# Fitting a nanobody to the helices of an archaeal PIN domain protein

The site on this archaeal PIN domain-containing protein is mostly helical, with greasy and aromatic side chains lying among charged and polar ones. A binder has to cover the nonpolar surface without stranding the polar groups that it shuts off from water.

Target sequence: MIVIDASAIAKYILKEEGWEHLEQYLAMGPVSVDHALLEVTNAVWKHFVLYEWVDKEIAEKMFRAIDLLPNVIPFERFQGYLKEAREIAVECRISVYDSLYISQARKYGTLLTSDKKQGKIAEGLGINVIFI

Starting nanobody: QVQLQESGGGLVQAGGSLRLSCAVSGITFSSAWMYWYRQAPGKQRELVAIITVLEFIKYADSAKGRFTISRDNTKNTVYLQMDNLKPEDTAVYYCNALRRGVQYWGQGTQVTVSS

Modelled complex:
């Protein structure tokens, strides 16, 4: 089973360059942690409110898309990964937030990410990584 | 059993409209990517429109501005509204669903546009 992190979800929601390549993986039914919903929601907020890269109509469609994500991505509670995530975060000197996805991916075997630094750390821990 | 049942095809004069429906059973519709394809005699099957589980929509160039794809998750149905039909739109129209890596096809519905 594939773990999808917030970077990859945000790439899809925000339609960043190459976002179409994620469709095949989303169709496979990847898993994530619920904290990803907060991260992706904040990314849309930044694009609308802080950066003003998207108008209100576009932002509303992106928020709607986030509301629909649970139909295709099972979100597990982040609390189940928190103990291992903090150990990874300390050892690898990365955020606890990023470490949640690495901890989940150690359980499921594969991480799907658009964050090269995140992916390289995961590979160093023996996790199979799909870079998008 | 998974079933995709298209309806709403028929004979229509050029400039007319048709609304195709595809009723889906046997899978969780709200988690399926939905597609419309068409195949004209002697031609390869071609994509017409996509509506994703997140309601992102894409159209083939031939459909842009004339066709509208939509879905109703409460009725497990995807639609294709076809306006300003032309003789070159004559084809068998197929509904396709993608869920968890598996594709499902309908039997198709004939659309014939007379001049």
């Amino acid at each position: 089973m594939i773990v999808i992190d917030a970077s990859a979800i945000a790439k899809y929601i925000l339609k960043e360059e190459g976002w179409e390549h994620l469709e095949q993986y989303l169709a496979m039914g990847p898993v994530s942690v619920d904290h990803a919903l907060l991260e992706v929601t904040n990314a849309v907020w930044k694009h609308f409110v802080l950066y003003e890269w998207v108008d209100k109509e576009i932002a509303e469609k992106m928020f709607r898309a986030i509301d629909l994500l649970p139909n295709v991505i099972p979100f597990e509670r982040f609390q189940g990964y928190l103990k291992e995530a903090r150990e990874i975060a300390v050892e690898c000197r990365i955020s606890v937030y990023d470490s949640l996805y690495i901890s989940q991916a150690r359980k499921y075997g594969t991480l799907l990410t658009s964050d090269k630094k995140q992916g390289k750390i995961a590979e160093g821990l023996g996790i199979n990584v799909i870079f998008i | 059993q998974v079933q995709l049942q298209e309806s709403g095809g028929g004979l229509v004069q050029a400039g007319g409209s048709l609304r195709l429906s595809c009723a889906v059973s046997g899978i969780t519709f709200s988690s399926a990517w939905m597609y419309w394809y068409r195949q004209a005699p002697g031609k390869q099957r071609e994509l017409v429109a996509i509506i994703t589980v997140l309601e992102f929509i894409k159209y083939a160039d031939s459909a842009k501005g004339r066709f509208t794809i939509s879905r109703d998750n409460t009725k497990n149905t995807v639609y294709l509204q076809m306006d300003n039909l032309k003789p070159e739109d004559t084809a068998v129209y197929y509904c396709n669903a993608l869920r968890r890596g598996v594709q499902y096809w309908g039997q198709g519905t004939q659309v014939t546009v007379s001049s």

All structures and outcomes here came from a computational model, so they are plausible predictions that no experiment has checked. Numbering runs sequentially along each chain and follows no antibody scheme.

At the start, the nanobody's CDR2 laid Leu54 and Phe56 around target Tyr12 and Ala65, while its Glu55 formed a salt bridge with target Arg64. Trp33 in CDR1 and Leu98 in CDR3 both rested on target Ala27. Each mutant was made from the best design so far, called the baseline, and compared with it.

## The contacts at target Ala27 and Arg64

The mutant combining W33L, E55Y and G101Y scored below the baseline. Binder Trp33 had covered target Leu26, Ala27 and Val72, and binder Gly101 had made a backbone hydrogen bond to Ala27. The model could not place the mutant reliably, so its contacts were unknown. The smaller side chain at 33, the missing charge at 55 or the added bulk at 101 could each have contributed.

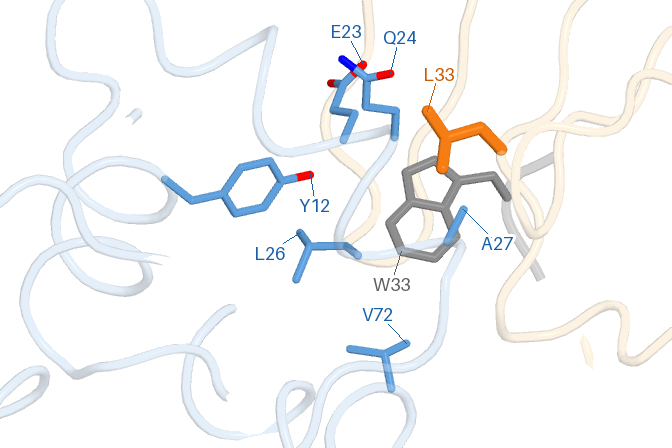
W33L near target Leu26, Ala27 and Val72, with the old side chain in gray, the new one in orange and target residues in blue. Dashes in these pictures mark polar contacts in a single prediction; the text counts only contacts that most of the models share.

E55Q with R100M also scored below the baseline, with no dependable binding position. Glutamine cannot form the salt bridge that binder Glu55 made with target Arg64. Binder Arg100 had bonded to target Ala27 through its backbone, which methionine shares, so that contact suggested no reason for the result.

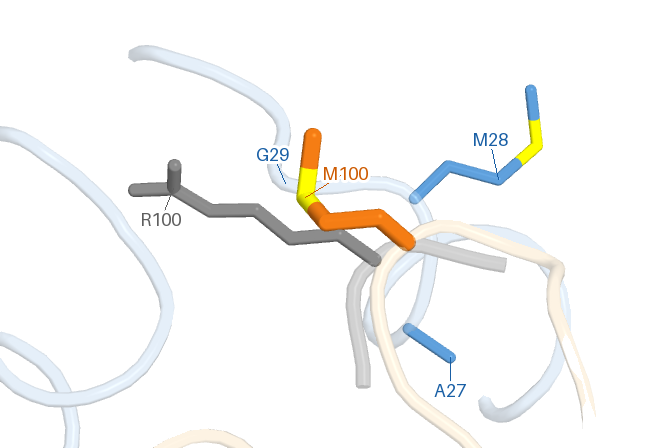
R100M beside target Ala27, Met28 and Gly29.

Pairing L98E with R100V gave a score below the baseline and an uncertain placement. Glutamate put a charge where binder Leu98 had touched the methyl group of target Ala27, probably a poor match, while valine may have strained the neighboring backbone.

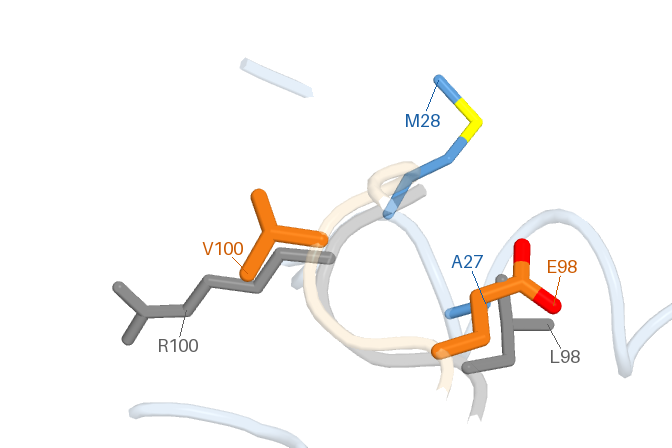
L98E and R100V next to target Ala27 and Met28.

## Around target Tyr12 and Glu23

A mutant carrying T52N, F56W and G101N scored above the baseline and replaced it. Binder Thr52 had only grazed target Tyr12 and Glu23, whereas Asn52 hydrogen-bonded to both. The larger ring of binder Trp56 kept the phenylalanine's contacts with target Tyr12, Lys15, Trp19 and Ala65 and added Ile13.

Binder Asn101 retained the backbone bond to target Ala27 and leaned on Met28, and the unchanged binder Trp33 now touched target Glu23. Better polar pairing and fuller packing plausibly both helped, but the credit could not be divided.

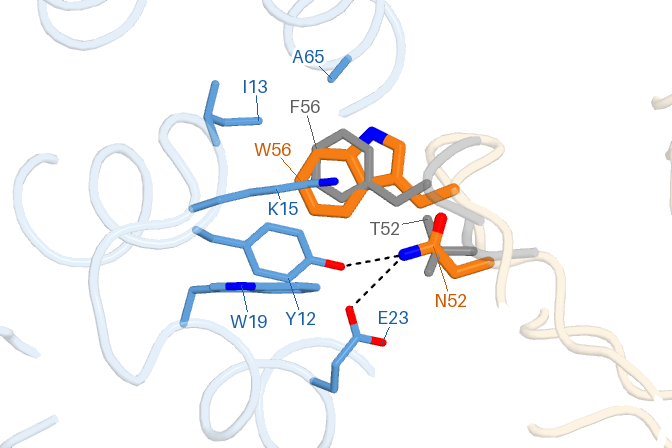
F56W and T52N among target Tyr12, Ile13, Lys15, Trp19 and Glu23.

N52K plus R100E scored far below the new baseline, and the model settled on no clear arrangement. Lysine might seem a natural partner for target Glu23, but it may have been too long to replace binder Asn52 beside target Tyr12. The charge reversal at binder position 100 was an equally possible cause.

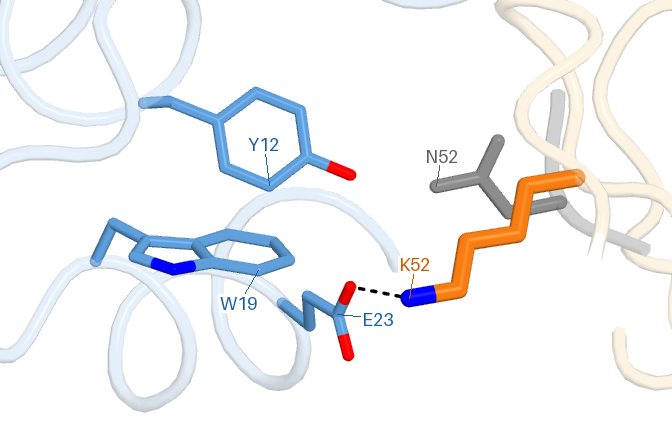
N52K near target Tyr12, Trp19 and Glu23.

## CDR1 beside target Asn71

Together, S30K and S31A scored above the baseline, and both were carried forward. Binder Lys30 lay against target Asn71 as the serine had. Binder Ala31 brushed Asn71 and, newly, Val72. Such small differences did not explain the gain.

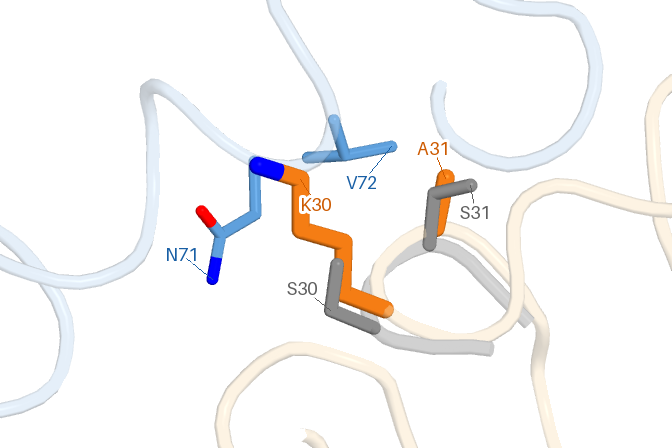
S30K and S31A beside target Asn71 and Val72.

## The nonpolar patch at target Leu68 and the edge at Met28

With L54I and E55H, the next mutant scored far below the baseline and could not be positioned with confidence. Binder Leu54 had nestled among target Tyr12, Ala65, Leu68 and Leu69. Isoleucine is just as greasy but branches next to the backbone, which may have spoiled the fit. Histidine replaced the binder's Glu55, which in this baseline rested on target Leu68.

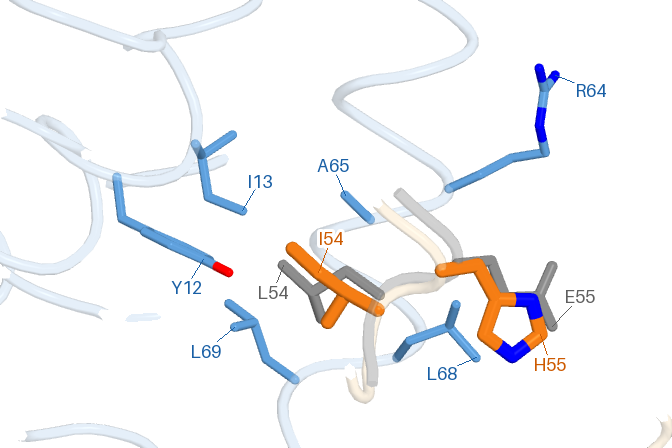
L54I and E55H facing target Tyr12, Arg64, Ala65, Leu68 and Leu69.

The CDR3 changes R99L, R100T and N101Q scored far below the baseline. Binder Arg99 had skimmed target Ala27 and Gly29, and leucine made no lasting contact. Binder Thr100 lost the backbone bond to Ala27. Binder Gln101 sat more firmly on target Met28 than the asparagine, whose contacts had become faint, but this apparently did not make up for the loop's looser hold on Ala27.

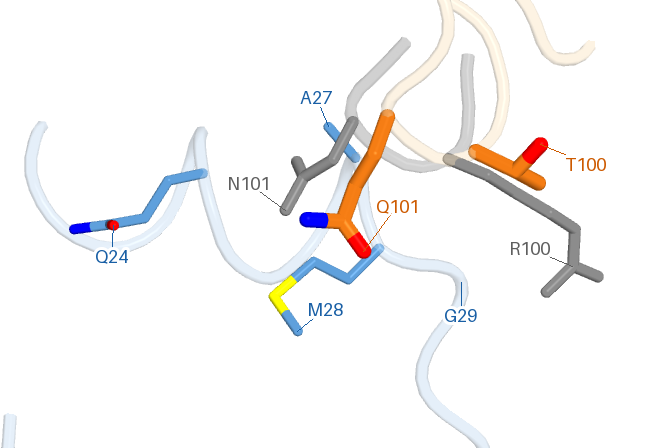
N101Q and R100T near target Gln24, Ala27, Met28 and Gly29.

L54V and L98I, made together, likewise scored far below the baseline, leaving the placement unresolved. Both swapped a binder leucine for a side chain branched at its first carbon. Valine probably reached less far toward target Leu68 and Leu69, and isoleucine may have met target Ala27 differently.

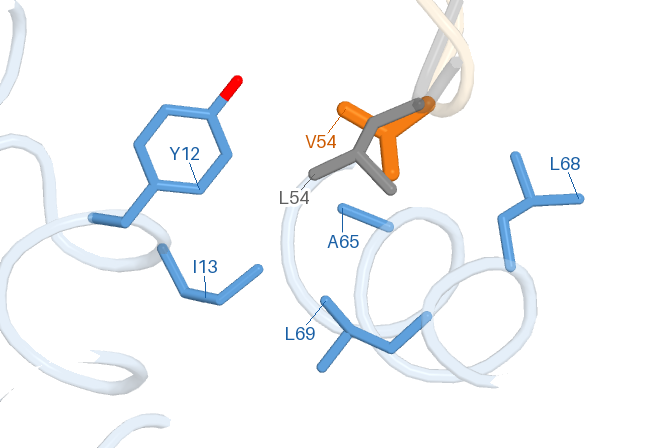
L54V, laid onto the earlier design's pose, near target Tyr12, Ala65, Leu68 and Leu69.

## Around target Val72

The combination of V53P and R100K scored above the baseline and took its place. Binder Pro53 touched target Val72 as valine had, and binder Lys100 kept the backbone bond to target Ala27. Binder Asn52 actually lost its hydrogen bond to target Glu23. Proline may have steadied CDR2, but the contacts did not account for the improvement.

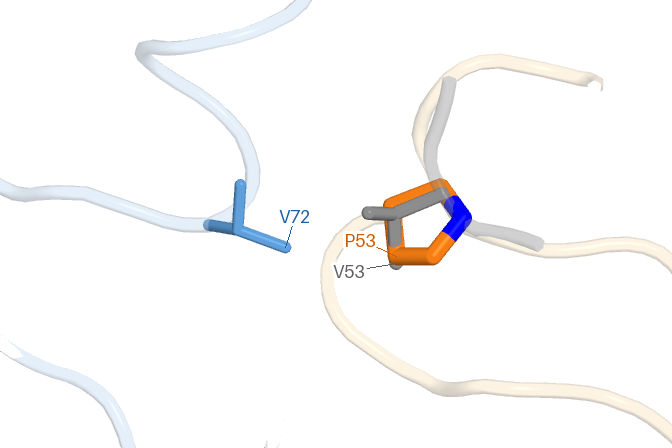
V53P against target Val72.

A31L with N52G scored far below the baseline, without a trustworthy model of the complex. Glycine removed the side chain through which binder Asn52 could bond to target Tyr12, and may have loosened the loop. Leucine added bulk where binder Ala31 had only brushed target Asn71 and Val72.

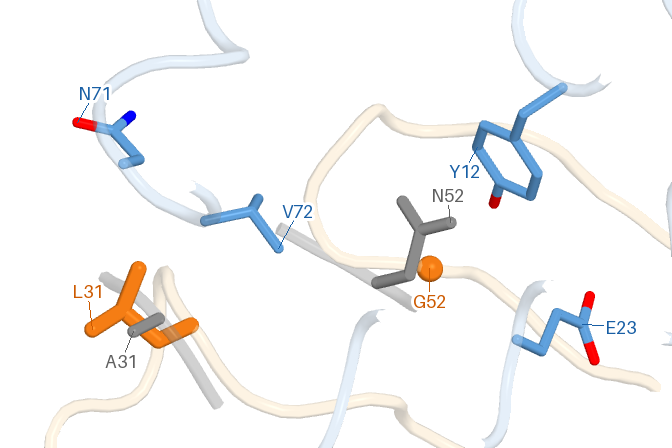
A31L and N52G with target Tyr12, Glu23, Asn71 and Val72.

The mutant bearing L54F and K100R scored above the baseline and became the new one. Binder Phe54 kept the leucine's contacts with target Tyr12, Ala65, Leu68 and Leu69 and extended to Val72. The restored binder Arg100 made the same backbone bond as lysine. Fuller coverage of the nonpolar patch was the likelier explanation, although neither change was tested alone.

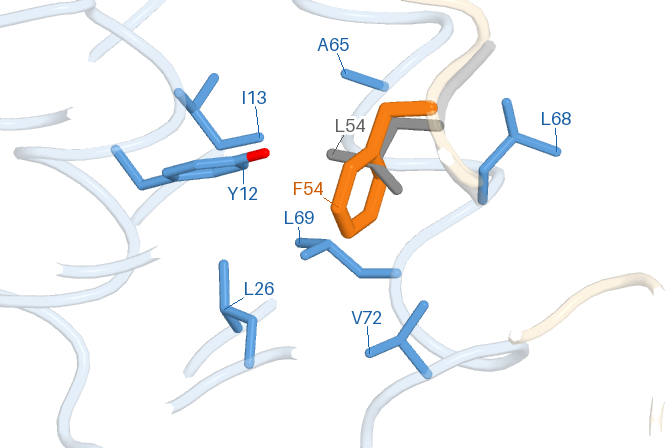
L54F among target Tyr12, Ala65, Leu68, Leu69 and Val72.

## From target Ala65 to Trp19

F54Y together with W56E scored far below the baseline and yielded no reliable placement. Tyrosine added a hydroxyl to the binder ring facing the target's leucines. Glutamate replaced binder Trp56 with a small charged group beside target Ile13 and Trp19. Burying either polar group could have been costly, even with target Lys15 nearby.

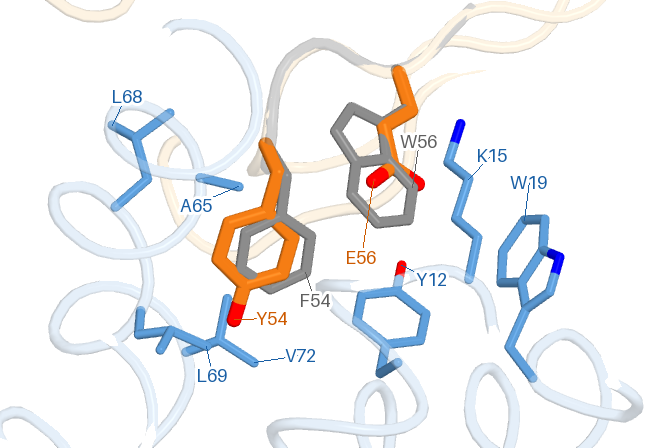
F54Y and W56E, laid onto the earlier design's pose, near target Tyr12, Lys15, Trp19 and Leu68.

For W56M with N101I, the score fell far below the baseline. Binder Met56 touched only target Tyr12, giving up Ile13, Lys15, Trp19 and Ala65. Binder Ile101 just grazed target Met28, and binder Leu98 lost contact with target Ala27. A flexible greasy chain seemed a poor substitute for a broad ring.

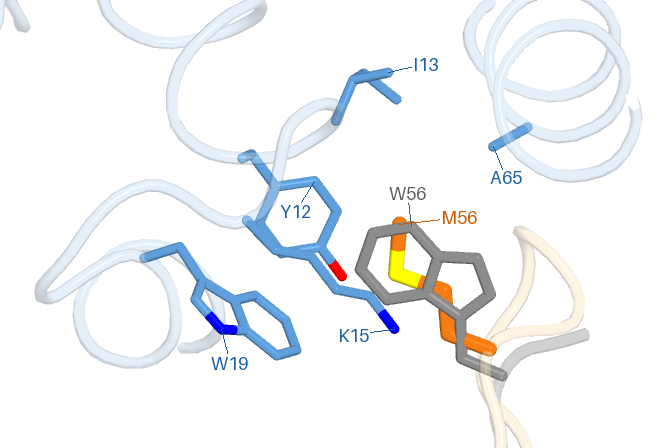
W56M amid target Tyr12, Ile13, Lys15, Trp19 and Ala65.

N52Y paired with W56Y scored far below the baseline. Binder Tyr52 lay against target Glu23 and hydrogen-bonded to it, but the bond to target Tyr12 disappeared. So did the hydrogen bond and packing that binder Trp33 had by then made with Glu23. Binder Tyr56 kept only target Lys15 and Trp19. The new bond thus appeared to come at the expense of several established contacts.

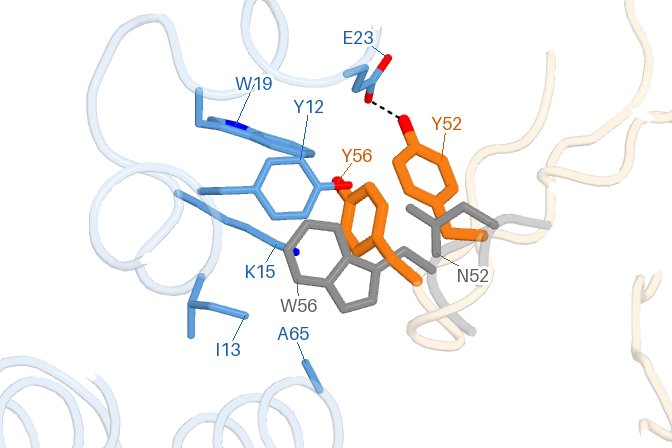
W56Y and N52Y among target Tyr12, Lys15, Trp19 and Glu23.

## What this target wants from a binder

The best design was the baseline established by L54F and K100R. It differed from the start by S30K, S31A, T52N, V53P, L54F, F56W and G101N, scored far above it, and had a confidently predicted interface.

Final nanobody: QVQLQESGGGLVQAGGSLRLSCAVSGITFKAAWMYWYRQAPGKQRELVAIINPFEWIKYADSAKGRFTISRDNTKNTVYLQMDNLKPEDTAVYYCNALRRNVQYWGQGTQVTVSS

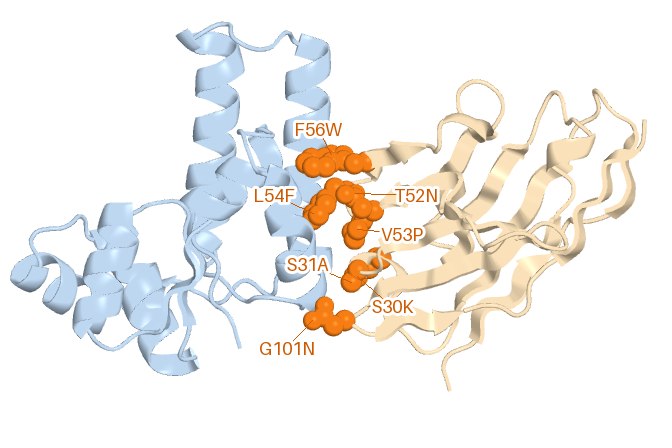
The whole final complex, with the target in pale blue, the binder in pale orange and side chains that differ from the start as orange spheres.

Although changes were always tested in groups, the predictions favored large rings on the binder: Phe54 on the target's nonpolar patch from Ala65 to Val72, Trp56 spanning target Tyr12 to Trp19, and Trp33 over target Glu23, Leu26 and Ala27. They also favored a compact polar Asn52 bonded to target Tyr12 and an acidic Glu55 opposite target Arg64. In CDR3, they favored Leu98 against target Ala27 and a long basic residue at 100, its backbone bonded to that same alanine. Binder Lys30 and Pro53 completed the rim at target Asn71 and Val72.

The predictions disfavored mutants with isoleucine or valine at binder position 54, smaller or charged replacements for Trp56, loss of the acid at 55 or the base at 100, or lysine, glycine or tyrosine in place of Asn52.